The target is a RelE/ParE family toxin from a type II toxin-antitoxin system of Parabacteroides. Its binding site lies along one helix and spreads onto neighbouring loops and a strand. The binder is a nanobody of 117 residues. All structures and binding effects described here are predicted by computation; none is measured.

Target sequence: MVKPLNPTWLPQAKKQLKEIYTFYKSMSNGKVVRKRIDPIIDAANCLVSQPLMGKVEIVDPKNKQVFRSFVVGDYKIIYYIRKDIIKIAAIFDCRQNPSNLNKMLKL

Starting nanobody: QWQLVESGGGLVQAGGSLRLSCTASGFTISTFHMGWYRQTAGNEREWVAFISTLGNAFYADSVKGRFTISRDNAKNTVYLQMNSLKPEDTAVYYCAAVRPGSRPRSWGQGTPVTVSS

This is the structural model for those sequences.
Amino acid sequence: MVKPLNPTWLPQAKKQLKEIYTFYKSMSNGKVVRKRIDPIIDAANCLVSQPLMGKVEIVDPKNKQVFRSFVVGDYKIIYYIRKDIIKIAAIFDCRQNPSNLNKMLKL
Amino acid sequence: QWQLVESGGGLVQAGGSLRLSCTASGFTISTFHMGWYRQTAGNEREWVAFISTLGNAFYADSVKGRFTISRDNAKNTVYLQMNSLKPEDTAVYYCAAVRPGSRPRSWGQGTPVTVSS
């Protein structure tokens, strides 16, 4: 298919992106919100074109799913590749305890 | 018809700087993501830097803080400014133009960079 592919945002990642949006919207106008959100969305879209931009973060020992991460500002995009589709699994705040990532991915 | 031509490579001492250029002909880069990649003999091509159609730049960890990718859509050219060069940066450098939603399929001929200690 010559049609452009988009990343698939899984429910937790969508929720986390909405939480970031809502937080900055409550503090400011739409320009500041876009400044915080647009780089995250743009990076996720770029991962379709260069999936190896992120490093291996976690390998699920049960099913061998490889989760990769890519840092954008204060956040990590957590993703994996399945049948040539980029799956965005979480948007993780880098300032929190790294063990929370396992809980987000239900590992 | 579509062509990417890299230039600016050469021999440089460790700690030095080089600026690579990649000029497109036969198409305009404005709607493409642009990337720089590098390759040493016997190894797979390694991603170095990527700049989106929106101008947001992304870097491999090994080059962050030392390399800067930029684009000049009016000149149909993408650049890689390489500072604080190390012998490990020795490679042939390639640029690629990538449609959003696609993976890189075409490369220029490359420009060799050698960093001596």

Numbering is sequential along each chain, not an antibody scheme. At the start, the nanobody's CDR2 covers the helix: S52, L54 and N56 surround target D42, while F50 and F58 rest against target C46. Framework residues Y37 and W47 meet target Q50, and CDR3 reaches target L5, V48, S49, P51 and D84. Every mutation is made in the nanobody, and each variant is compared with its parent sequence, the best design so far.

The first variant, F50T/S52Y, changes a ring that lies against target C46 and S49 and a serine that hydrogen-bonds to target D42. Predicted affinity is far lower, and no reliable binding mode emerges. Lost aromatic packing or crowding beside D42 could be responsible.

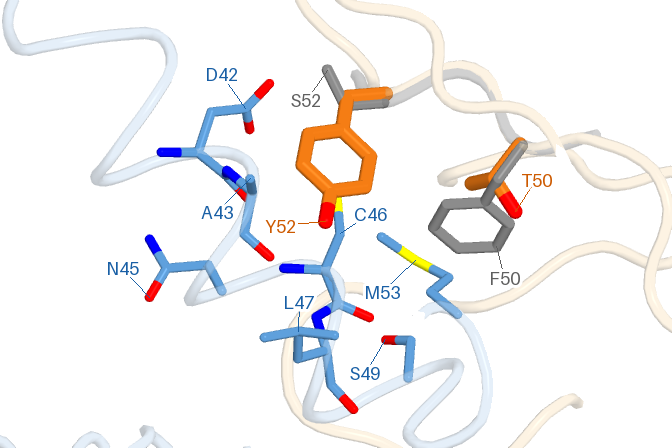
F50T/S52Y overlaid on the parent's pose near target D42, C46 and S49, with old side chains gray, new ones orange and target residues blue. Here and below, any dashes link polar atoms that lie close in one sampled model; the description keeps to bonds found in a majority of the models.

In CDR3, S102T/R103N replaces a serine whose backbone bonds to target S49 and an arginine that touches target P51, bonds to the V48 backbone and pairs with D84. Predicted affinity is about the same, so the parent stays. T102 keeps the backbone bond, while N103 only grazes target V48 and S49. The salt bridge apparently contributes little.

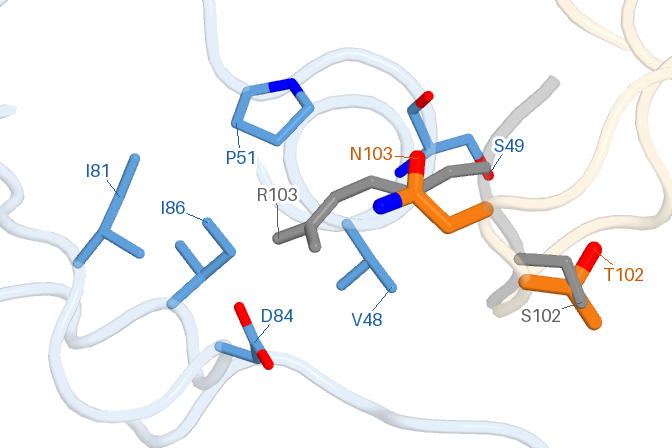
S102T/R103N beside target V48, S49, P51 and D84.

L54K/P100Y alters the leucine resting on target D42 and a proline that brushes target P4 and S49. The variant has much lower predicted affinity and cannot be placed with confidence. Lysine should suit an acidic neighbour, so losing the proline's restraint on CDR3 is a plausible cause, though neither mutation is isolated.

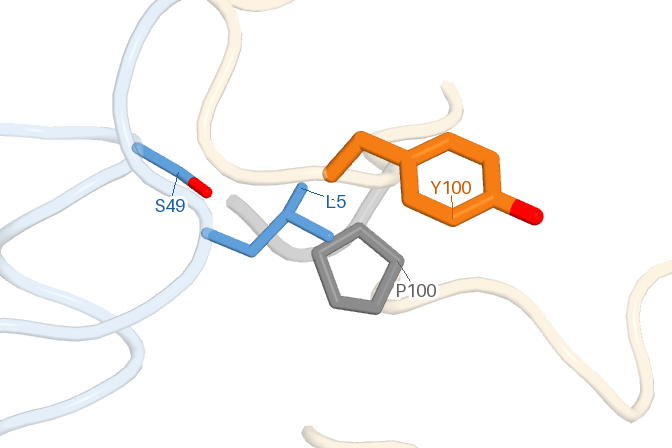
P100Y with target L5 and S49.

P100L/G101W changes the same proline along with the glycine that bonds, backbone to backbone, with target L5. Predicted affinity falls sharply, leaving no dependable pose. Proline and glycine both have unusual backbone preferences, and replacing them together may reshape the loop.

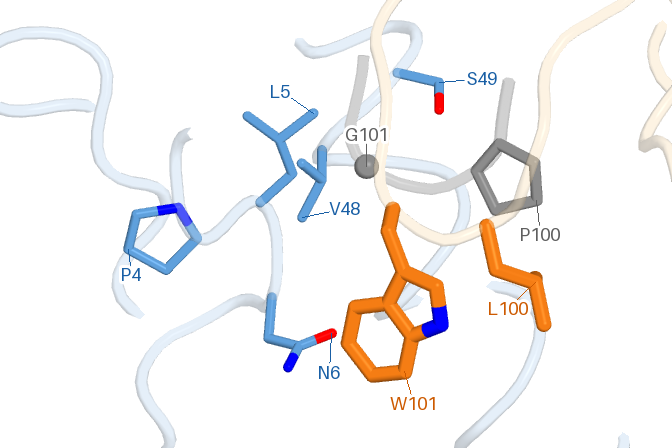
P100L/G101W near target P4, L5, N6 and V48.

F50W/L54R changes the phenylalanine on target C46 and S49 and the leucine on target D42. Predicted affinity is far higher, and this becomes the parent sequence. W50 spreads across target D42, N45 and C46, while R54 forms salt bridges with target D38 and D42. Nanobody W47, S52 and N56 gain packing, although S102 loses its backbone bond. A broader ring and a positive charge spanning two acids a helical turn apart probably both help.

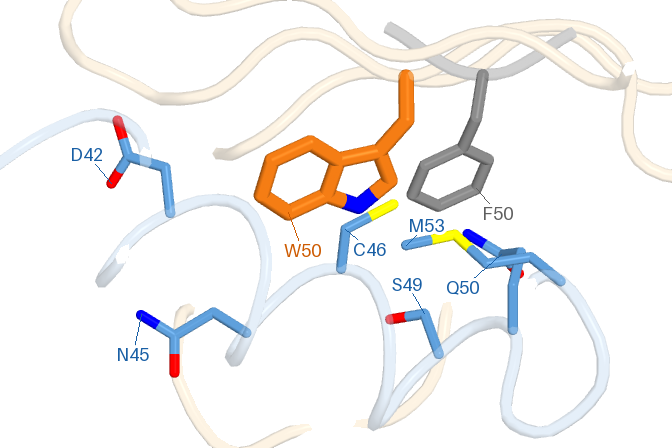
F50W against target D42, N45, C46 and S49.

S52H/N56L replaces two hydrogen-bond partners of target D42, of which N56 also touches target P39. The result is much lower predicted affinity, with no trustworthy pose. Histidine may be too large for the serine's place, and a leucine side chain cannot hydrogen-bond to the carboxylate.

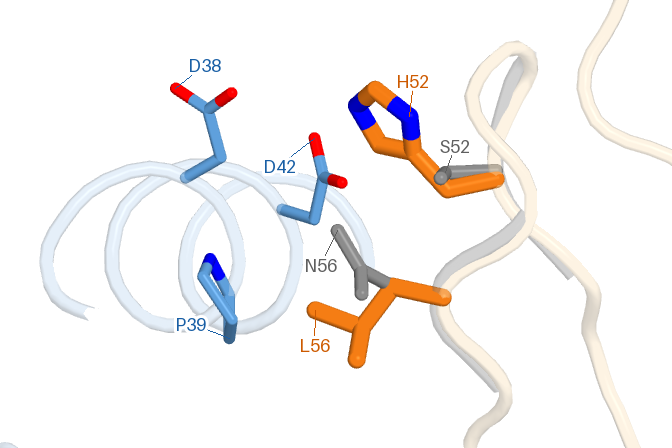
S52H/N56L overlaid on the parent's pose by target D38, P39 and D42.

S102G removes a side chain that now only skims target L5. Predicted affinity is higher, and the mutation is carried forward. G102 itself merely brushes target V48 and S49; elsewhere, Y37 gains packing against target Q50 and R103 loses it against target L5. These contacts do not explain the gain, though glycine may let the loop settle more easily.

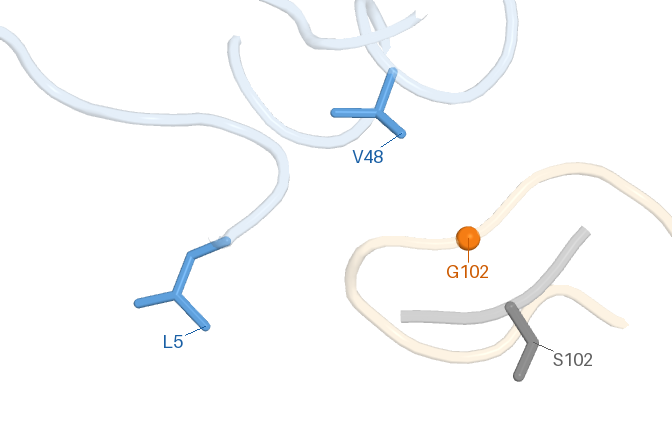
S102G near target L5 and V48.

W50M/G101Y replaces the tryptophan, which covers target D42, N45 and C46 and now hydrogen-bonds to S49, and a glycine now only faintly touching target N6, N45 and V48. Predicted affinity drops steeply. Y101 makes extensive contact with target P4 through P7, N45 and V48, but M50 holds only target C46, and framework contacts with target Q50 and C46 are lost. The losses around position 50 seem to outweigh the added CDR3 contacts.

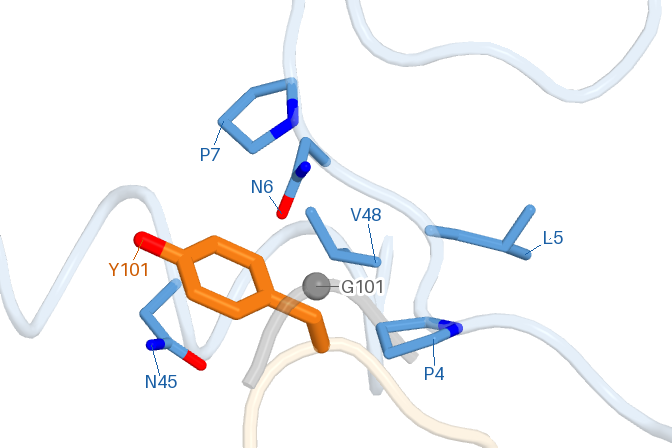
G101Y among target L5, N6, P7, N45 and V48.

H33Y/R54Y puts tyrosines in place of a CDR1 histidine that grazes target N45 and the arginine bridging target D38 and D42. Predicted affinity is far lower, and the pose is uncertain. Removing the positive charge is a likely cause, while the effect of Y33 cannot be separated.

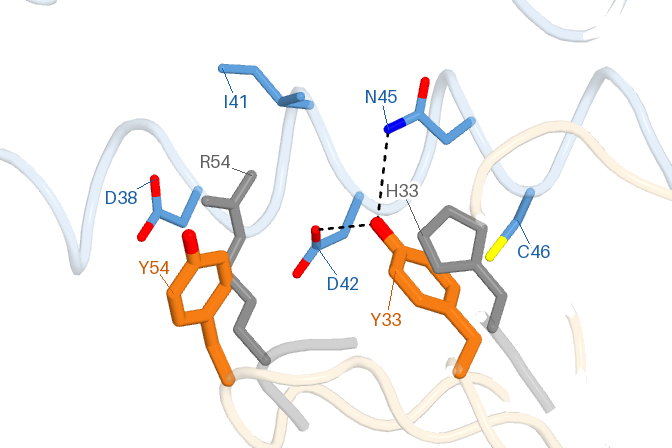
H33Y/R54Y with target D38, D42 and N45.

W50F alone restores the original ring where tryptophan contacts target D42, N45, C46 and S49. This gives much lower predicted affinity. F50 sits against target C46, S49, Q50 and M53, giving up D42, N45 and the hydrogen bond, and nanobody Y37, W47 and R54 each lose some packing. Tryptophan therefore matters in its own right, probably through its larger surface and indole NH.

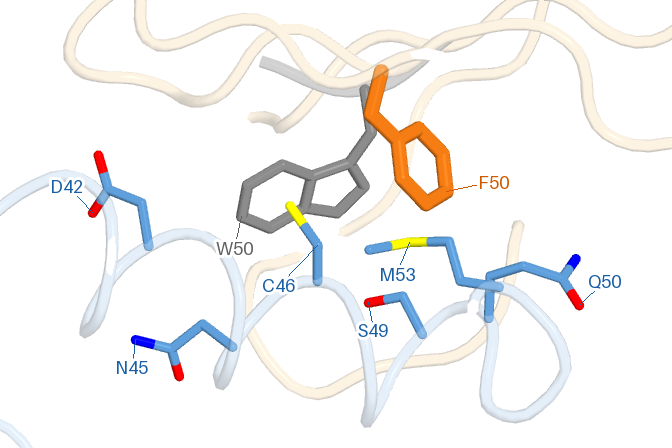
W50F beside target N45, C46, S49, Q50 and M53.

N56Y/G101W exchanges the asparagine that touches target P39 and bonds to D42, and the glycine lying loosely by target N6, N45 and V48. Predicted affinity rises, making this the parent sequence. Y56 lies on target D38, P39 and D42. W101 covers target N6, P7, I41, A44, N45 and V48, and its backbone bonds to L5 and N45. Nanobody H33 and G102 gain hydrogen bonds to target N45 and S49, respectively. The indole appears to fill a largely nonpolar patch between loop and helix. Unlike P100L/G101W, this variant keeps P100 and has a different parent, which may explain the contrast.

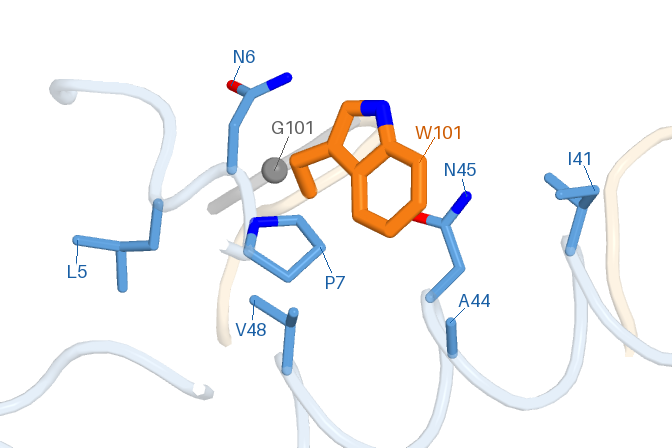
G101W among target L5, P7, I41, A44, N45 and V48.

W50F/F58K changes the tryptophan on the helix and the phenylalanine contacting target D42, A43, C46 and F70. Predicted affinity is far lower, with no settled pose. W50F is already costly alone, and lysine probably adds an unwelcome charge to a mostly nonpolar patch.

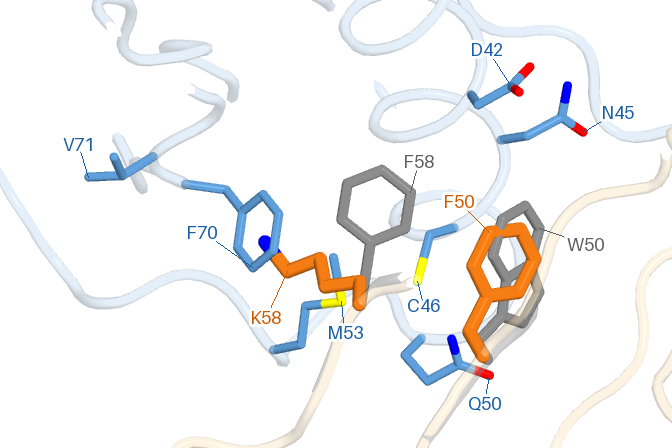
W50F/F58K overlaid on the parent's pose near target D42, C46 and F70.

Y56N/R105K reverts the tyrosine on target D38, P39 and D42 and replaces an arginine touching target V2. Predicted affinity is essentially unchanged, and the parent is retained. N56 regains its hydrogen bond to target D42, K105 finds no lasting partner, and W101 loses some contacts. This suggests that W101 contributes more than Y56 to their joint gain.

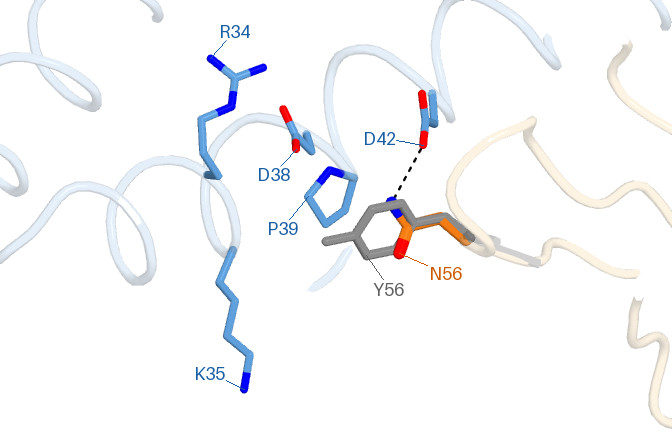
Y56N beside target D38, P39 and D42.

R54I/Y56E changes both the arginine and the tyrosine lying over target D38 and D42. Much lower predicted affinity follows, and the complex cannot be modelled reliably. Isoleucine cannot form salt bridges, and the two aspartates probably repel the glutamate.

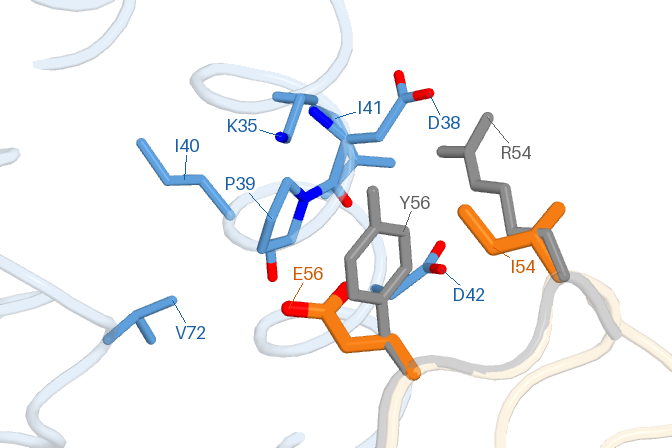
R54I/Y56E overlaid on the parent's pose by target D38, P39 and D42.

R54Y replaces only the arginine paired with target D38 and D42. Predicted affinity is far lower, again without a dependable pose. A large neutral side chain does not substitute, which points to the importance of arginine's charge and hydrogen-bonding geometry.

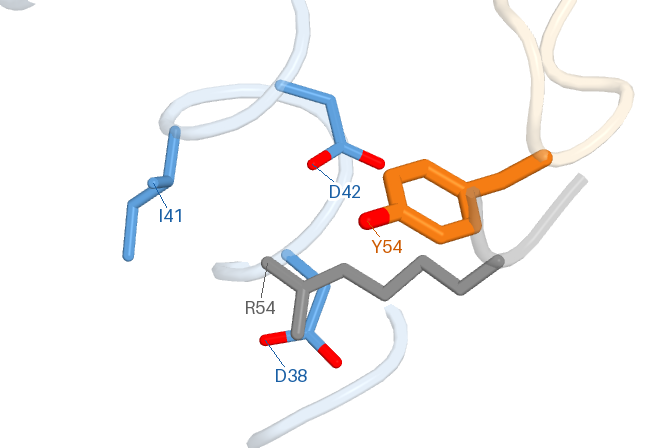
R54Y with target D38, I41 and D42.

W50F/R54L returns to the starting residues where tryptophan covers target N45 and C46 and arginine meets the two aspartates. Predicted affinity falls far below the parent's, and no clear binding mode remains. The remodelled CDR3 apparently cannot compensate for these CDR2 losses.

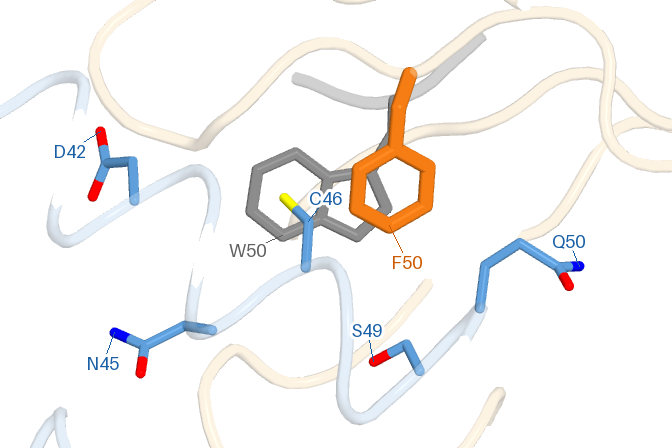
W50F near target D42, N45, C46 and S49.

Y56R/R103T replaces the tyrosine over target D38, P39 and D42 and the arginine contacting target L5, V48, S49, P51 and D84. Predicted affinity hardly moves, so the parent stands. R56 forms a salt bridge with target D42, T103 rests on target V48, and R54 and W101 lose some contacts. Gains and losses may cancel, but earlier variants also suggest that both positions are tolerant.

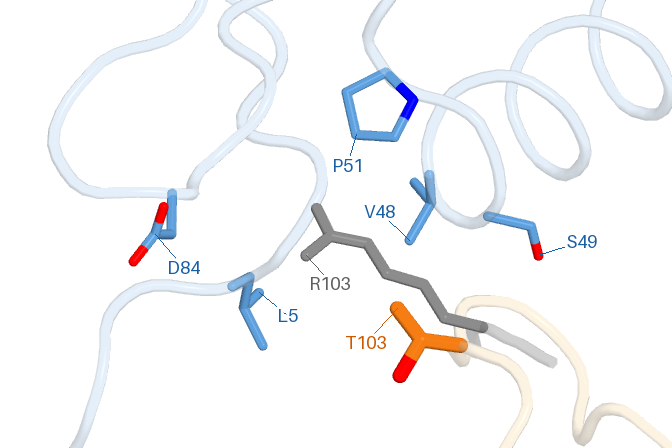
R103T beside target V48, P51 and D84.

S52R/G102E introduces charges at the serine bonded to target D42 and the glycine whose backbone bonds to target S49. Predicted affinity is much lower, and the nanobody's placement is uncertain. Either position may lack room for a long side chain, even where arginine would complement the target's charge.

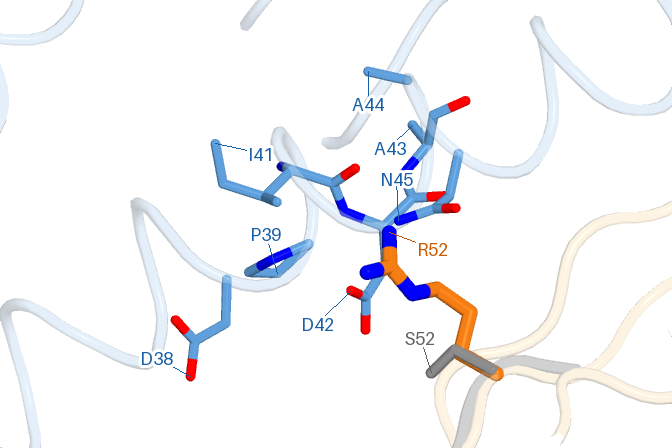
S52R overlaid on the parent's pose near target D38, D42 and N45.

The best design overall carries F50W/L54R/N56Y/G101W/S102G. It has a confidently modelled interface and far higher predicted affinity than the starting nanobody.

Final sequence: QWQLVESGGGLVQAGGSLRLSCTASGFTISTFHMGWYRQTAGNEREWVAWISTRGYAFYADSVKGRFTISRDNAKNTVYLQMNSLKPEDTAVYYCAAVRPWGRPRSWGQGTPVTVSS

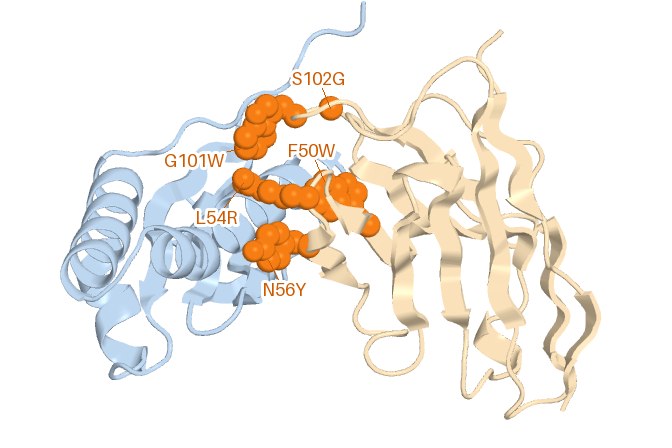
The final complex, with the target pale blue, the nanobody pale orange and side chains that differ from the start as orange spheres.

Against this target, the predictions most clearly favor tryptophan at binder position 50, covering the helix around target N45 and C46, and arginine at 54, pairing with target D38 and D42. In CDR3 they favor glycine at 102 and, on less direct evidence, tryptophan at 101 between target P7 and the helix. Binder H33, Y37 and W47 supply supporting contacts. The small polar S52, aromatic F58 and rigid P100 seem worth keeping, although each is changed only alongside another mutation. Position 56 accepts asparagine, tyrosine or arginine, and the arginines at 103 and 105 appear replaceable. The predictions disfavor smaller side chains at 50, neutral ones at 54 and, more tentatively, bulk at 52 or a negative charge facing the target's two helical aspartates.